Designing a small helical binder for a bacterial nuclease

This site on a putative pre-16S rRNA nuclease from bacteria mixes oily leucine and isoleucine side chains with charged and polar ones. A binder must cover the nonpolar surface without burying charges that have no partner.

The target sequence is: MRILSLDVGEKRIGMALSDALGIIAQQLDTLTRKNEESDFRLIKNILKEKEVAEIVVGFPLNMDGTAGPKAEEINRFVEKLRRQCDIPVKLWDERLTTRQADRLLREADVSRRKRKKLDDKLAAQLILQSYMDSVTANKDRDNV

The starting binder, 64 residues with two helices, is: QKRPLTPAERRELREINRELLGAATQFYFRVLDEDDGEEGQAAVDAAFDLWWDTMTALIEEAQQ

Backbone model:
């Protein structure tokens, strides 16, 4: 059973898919948004084809933990998505990047514009990797 | 035939993945800063292919 992660943007949705064991996260092709019905239909096709058991959606909180306009848009997207499918849809705090990614961003001095483009390509993968490292590691410790 | 992995084996694979993915990501950020043309993108693709190939091989080997 696999986990699908989404990085929901205005024009595109970044996607990544876990392996069956929840160890690695592979980037999927980015969904170019057309309309809500078409977007959800494409997502639902992936859920069925890849036997996805769980969806994780990046949640862009402000650094002080408050929800800004983008986070509110993500909440509405997730509420609608939950009505479209029977599997769990969870929000994952995007402030929880890996320590490695935080260090790399500072060391590379990546411009804000390049960072945004990079976010579309990597964000869903980093979201999923962070989620899997946190949640499945705890499950492995308790459930052997 | 694939065997189930122990929690310790899964933890070890996750740590290896964290290191290898971190290295590929570090390389990608460097390419974005220095040269994001066709040669740079090809090198980035190769780094992520190497990460993916290495991790899938390790997971498959552990399951044997």

All structures and binding effects described here are computed, and none has been measured. Each step makes one or more changes to the working design, meaning the best binder so far, and only a predicted improvement is carried forward. Residues belong to the binder unless marked as the target's.

E19, on the first helix, has no stable contact with the target. What would you expect from E19R? Expect roughly unchanged binding. The arginine finds no partner either, which probably explains the indifference, although Y28 loses target L118 and the L32 backbone loses its hydrogen bond to target K114.

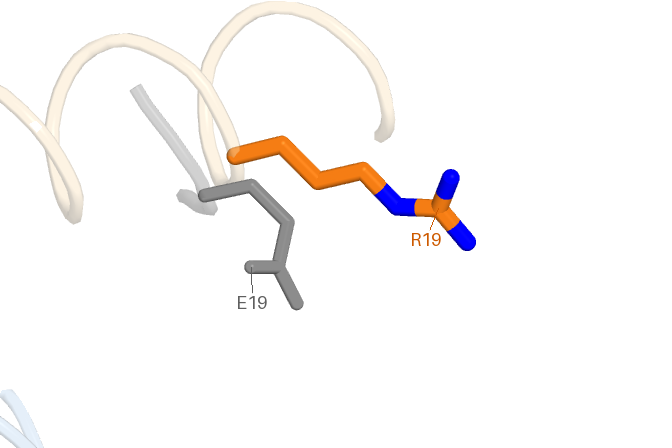
E19R is shown with no target residue near enough to draw; close-ups color the old side chain gray, the new one orange and target residues blue. Dashes in these pictures mark polar contacts in a single prediction; some don't hold up in repeat predictions, and the text doesn't count them.

Q26 rests against target L104. Would the Q26E variant lose grip? No, its predicted grip stays about the same. The glutamate only grazes target E107 and A108, but D33 gains a salt bridge to target K114 that may compensate.

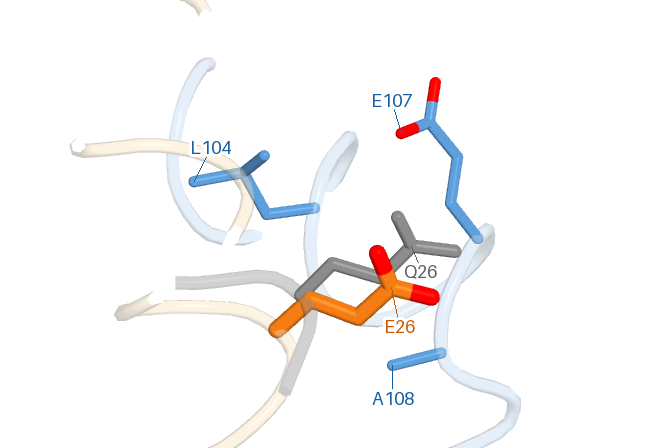
Q26E is shown with target L104, E107 and A108.

L21 contacts target Q129, and F29 lies against target L104 and L105. Does L21A/F29Y raise binding? It doesn't; predicted binding falls, and the binder cannot be placed reliably. Trimming the leucine may remove useful nonpolar surface, but that cannot be separated from the effect of the added hydroxyl.

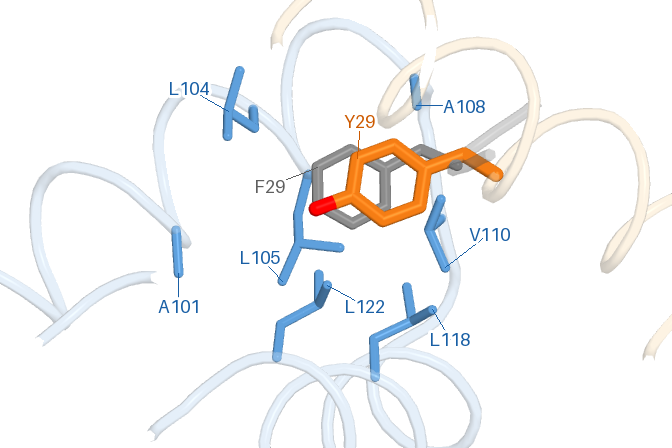
F29Y is shown among target residues including L104, L105, L118 and L122.

F48, on the second helix, meets target L122, while G22 and Q41 have no lasting contacts. Does G22S/Q41Y/F48T bind more tightly than the working design? No, it is predicted to bind less tightly. No dependable pose emerges, so loss of the aromatic ring at 48 is only a plausible cause.

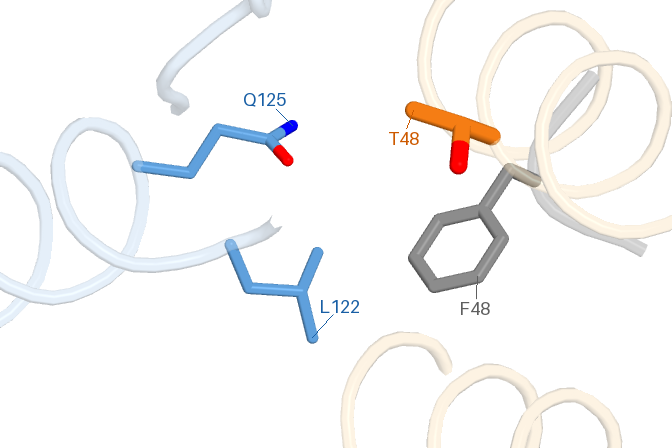
F48T is shown with target L122 and Q125.

Y28 leans on target L118 and L122, whereas E19 and E61 make no consistent contact. What would you expect from E19R/Y28K/E61K? Expect stronger binding, probably; this becomes the working design. K28 retains target L122, Q63 reaches target L21, and L32 loses its hydrogen bond. All three changes make the binder more positive, which may suit the site's acidic residues. E19R alone is neutral, and neither of the others is tested separately.

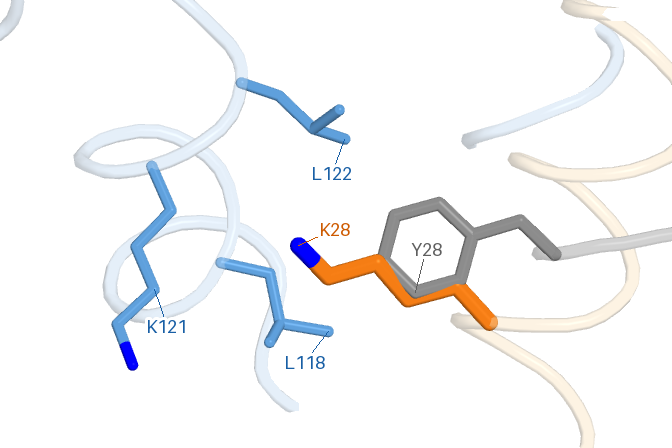
Y28K is shown with target L118, K121 and L122.

D33 brushes target S111, and T56 brushes target I24. Would D33Q/T56M lose grip? Yes, its modelled grip loosens greatly. Q33 skims target K114 and M56 presses against target D19 and I24. Despite some new contacts elsewhere, W51 leaves target I24 and N17 loses its hydrogen bond to the backbone of target I23. The longer methionine may disturb the fit around this target loop, though removing the aspartate could also matter.

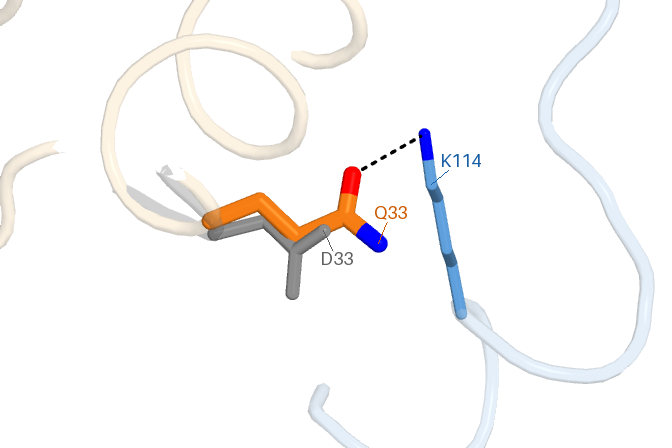
D33Q is shown near target K114, with the old binder laid onto the new pose.

P7 lightly touches target D140, R14 contacts target I23 and hydrogen-bonds to target T136, and R18 sits near the like charge of target R103. Does P7R/R14Y/R18F raise binding? It doesn't; it lowers predicted binding. R7 forms a salt bridge with target D140, Y14 hydrogen-bonds to target Q100, and F18 meets target R103, L104 and Q129. However, the binder shifts, and F29 loses target L118 and L122, which may outweigh those gains.

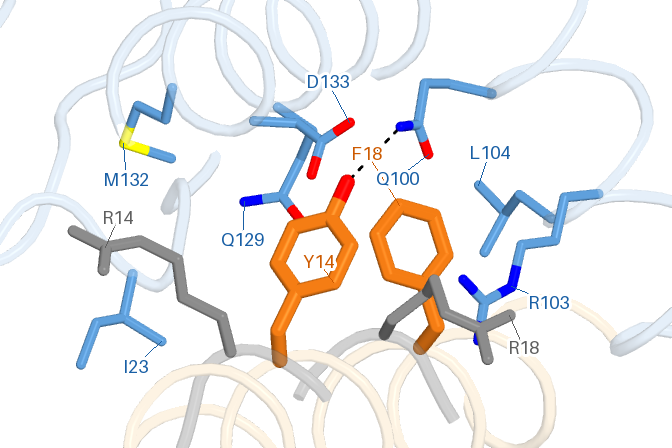
R14Y and R18F are shown with target residues including Q100, R103, L104, Q129 and D133.

R11 lies against target D140. Does R11N bind more tightly than the working design? No, less tightly, according to the prediction. The asparagine holds no stable contact, and amid other rearrangements N17 loses its hydrogen bond to the target backbone. A long, positive side chain probably suits the nearby aspartate better than a short, neutral one.

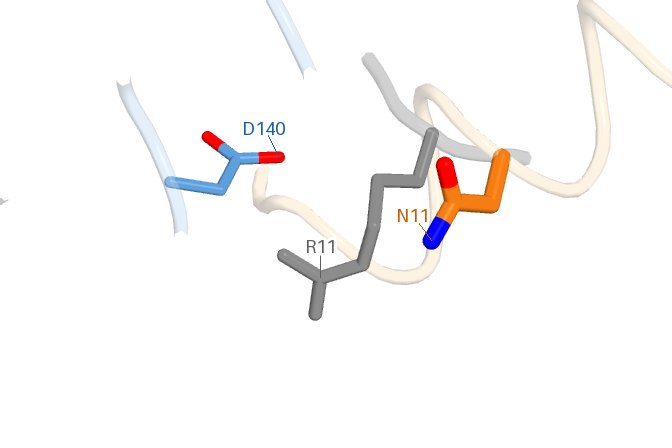
R11N is shown with target D140.

The loop residues L5 and D36 touch target L21 and, faintly, target K114, respectively, while R11 meets target D140. What would you expect from L5W/R11H/D36W? Expect much weaker binding. There is no reliable pose to explain it, but two bulky rings may be hard to accommodate, and the arginine at 11 is again removed.

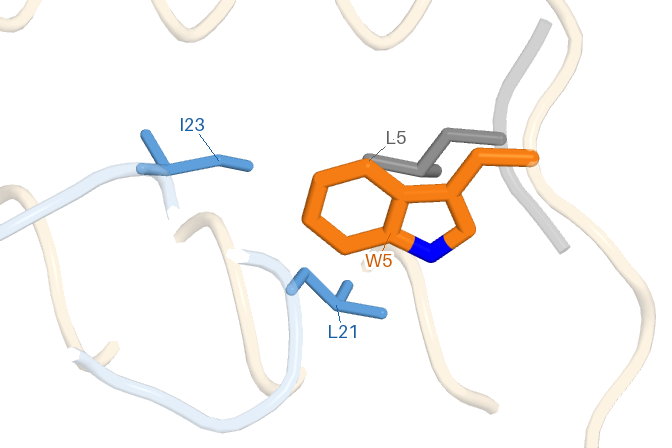
L5W is shown with target L21 and I23.

R10 hydrogen-bonds to the backbone of target L21, Q63 touches that same residue, and F29 covers target L118 and L122. Would R10K/F29Y/Q63F lose grip? Yes, its predicted grip loosens sharply. K10 loses the hydrogen bond, while F63 keeps its neighbor and Y29 adds target L105 and V110. The missing bond or a hydroxyl in oily surroundings could be responsible. Both variants containing F29Y fare poorly, but neither isolates it.

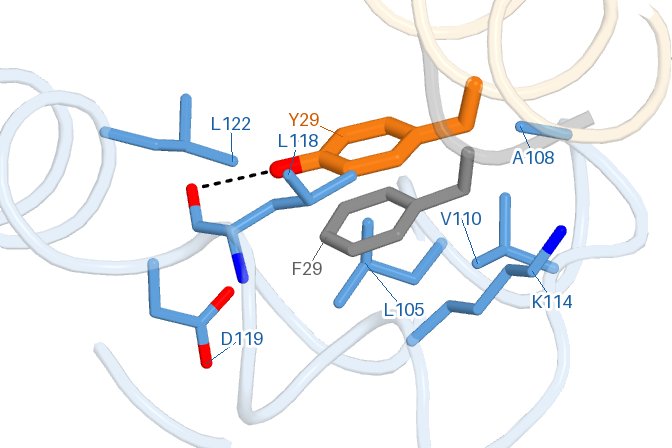
F29Y is shown with target residues including L105, V110, L118 and L122.

T25 only just reaches target L122, and W51 sits against target I24. Does T25I/W51Y raise binding? It does in the prediction, and both changes enter the working design. I25 nestles among target L104, L105 and L122, while Y51 makes only glancing contacts. Q26 gains a hydrogen bond to the backbone of target A108, and F29 adds target V110 and K114. Replacing a polar side chain with an oily one amid leucines is the likelier benefit, although the two changes are not separated.

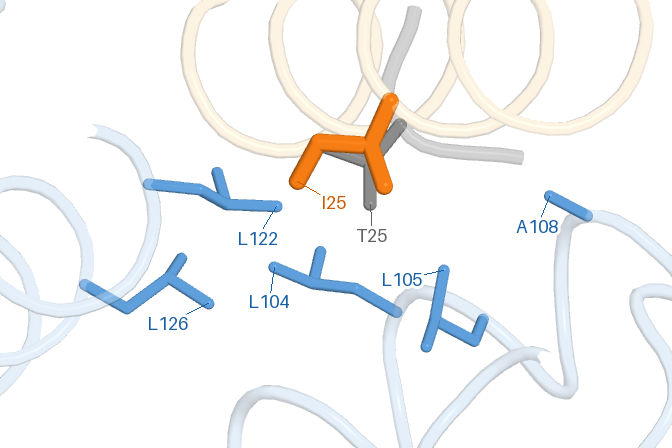
T25I is shown with target L104, L105, A108, L122 and L126.

With I25 touching those three target leucines, does I25L bind more tightly still? No, it is computed to bind less tightly. L25 keeps target L105 and L122 but misses target L104, and F48 loses target Q27. Since the two side chains are isomers, shape probably matters: isoleucine branches nearer the backbone and seems to fit better here.

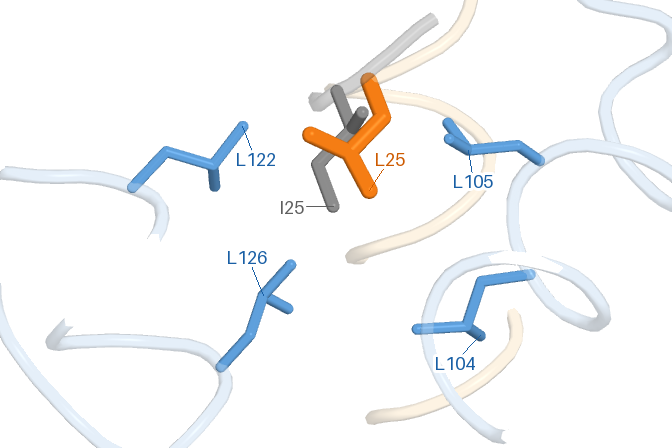
I25L is shown with target L104, L105, L122 and L126.

R10 now forms a salt bridge with target D140, and R18 rests on target L104. What would you expect from R10H/R18F? Expect roughly unchanged binding. H10 settles against target I23, and F18 has no stable partner. Neither arginine appears essential in this setting.

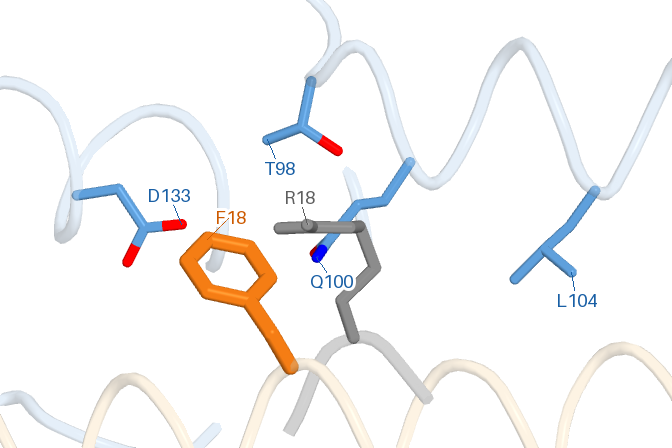
R18F is shown with target T98, Q100, L104 and D133.

R19 has no regular partner, G22 grazes target L104 and A108, and Q63 grazes target L21. Would R19E/G22A/Q63R lose grip? No, its modelled grip stays about the same. A22 meets target E107 and A108, and R63 lies against target L21. These additions may be worth little, or the changes may offset one another.

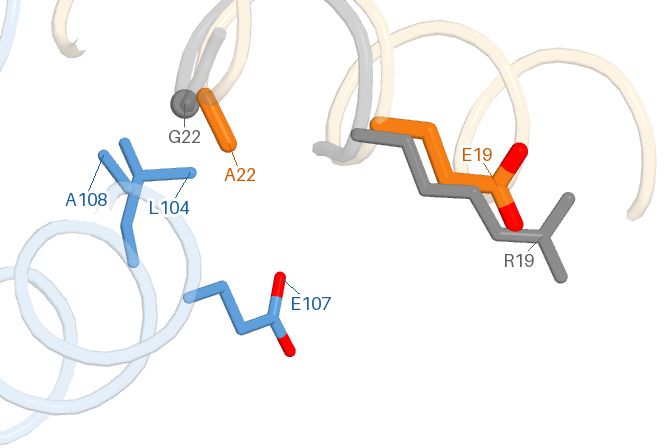
G22A and R19E are shown with target L104, E107 and A108.

R14 touches target T136 and pairs with target D140, I25 occupies the leucine cluster, and F29 contacts target V110, K114, L118 and L122. Does R14N/I25E/F29M raise binding? It doesn't; predicted binding drops steeply, leaving no trustworthy pose. Burying glutamate among leucines is a likely cost, but the lost salt bridge and aromatic ring may contribute.

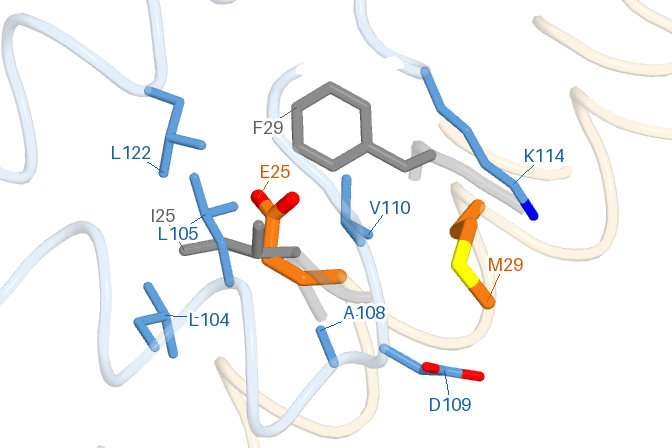
F29M and I25E are shown with target residues including L104, L105, V110 and L122.

E15, in the first helix, makes no sustained target contact. Does E15P bind more tightly than the working design? Yes, it is predicted to, and the change is kept. The proline has no stable contact either. L5 gains target I23 and R10 gains target T136, while L13 and N17 lose target I23 and I24, respectively, and R18 nears the like charge of target R103. These contacts do not clearly explain the gain. Proline often bends a helix, so it may alter how this one lies.

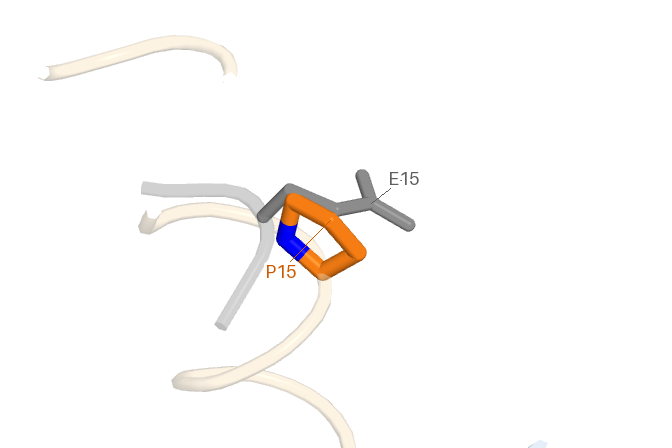
E15P is shown with no target residue close enough to draw.

G22 still lightly touches target L104 and A108. What would you expect from G22A alone? Expect roughly unchanged binding, so glycine stays. A22 contacts target E107 and A108, and I25 also reaches target A108. The methyl group seems tolerated without adding much.

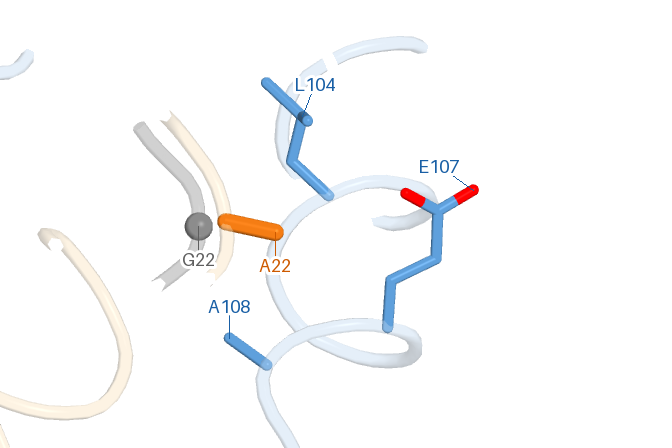
G22A is shown with target L104, E107 and A108.

The best design overall carries E15P/E19R/T25I/Y28K/W51Y/E61K. Its interface is modelled with confidence, and it is predicted to bind far better than the starting binder.

Its sequence is: QKRPLTPAERRELRPINRRLLGAAIQFKFRVLDEDDGEEGQAAVDAAFDLYWDTMTALIEKAQQ

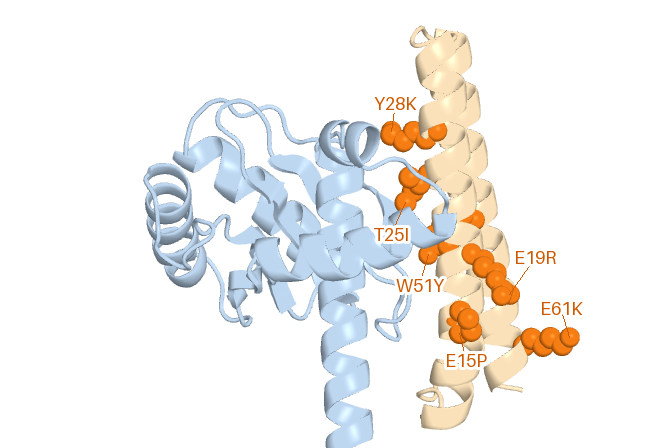
The final complex shows the target in pale blue and the binder in pale orange, with side chains that differ from the start as orange spheres.

The predictions favor a binder that covers two nonpolar patches. On the first, I25, F29 and F48 gather around target L122, with I25 also reaching target L105 and binder L21 covering target L104. Isoleucine is favored over leucine at 25, and keeping phenylalanine at 29 and 48 looks prudent, though that evidence comes from combined changes. On the second patch, the nonpolar L5, W52, M55 and I59 cover the loop bearing target I23 and I24.

Around these patches, the modelled interface pairs K28 with target D119 and D33 with target K114, while N17 and Q26 supply hydrogen bonds. The predictions also prefer arginine to asparagine at 11 and proline to glutamate at 15, and show little preference among the residues tried singly at 19 and 22. They argue against placing charge in the leucine cluster, shrinking its nonpolar partners, or adding bulk that wins new contacts at the expense of established ones.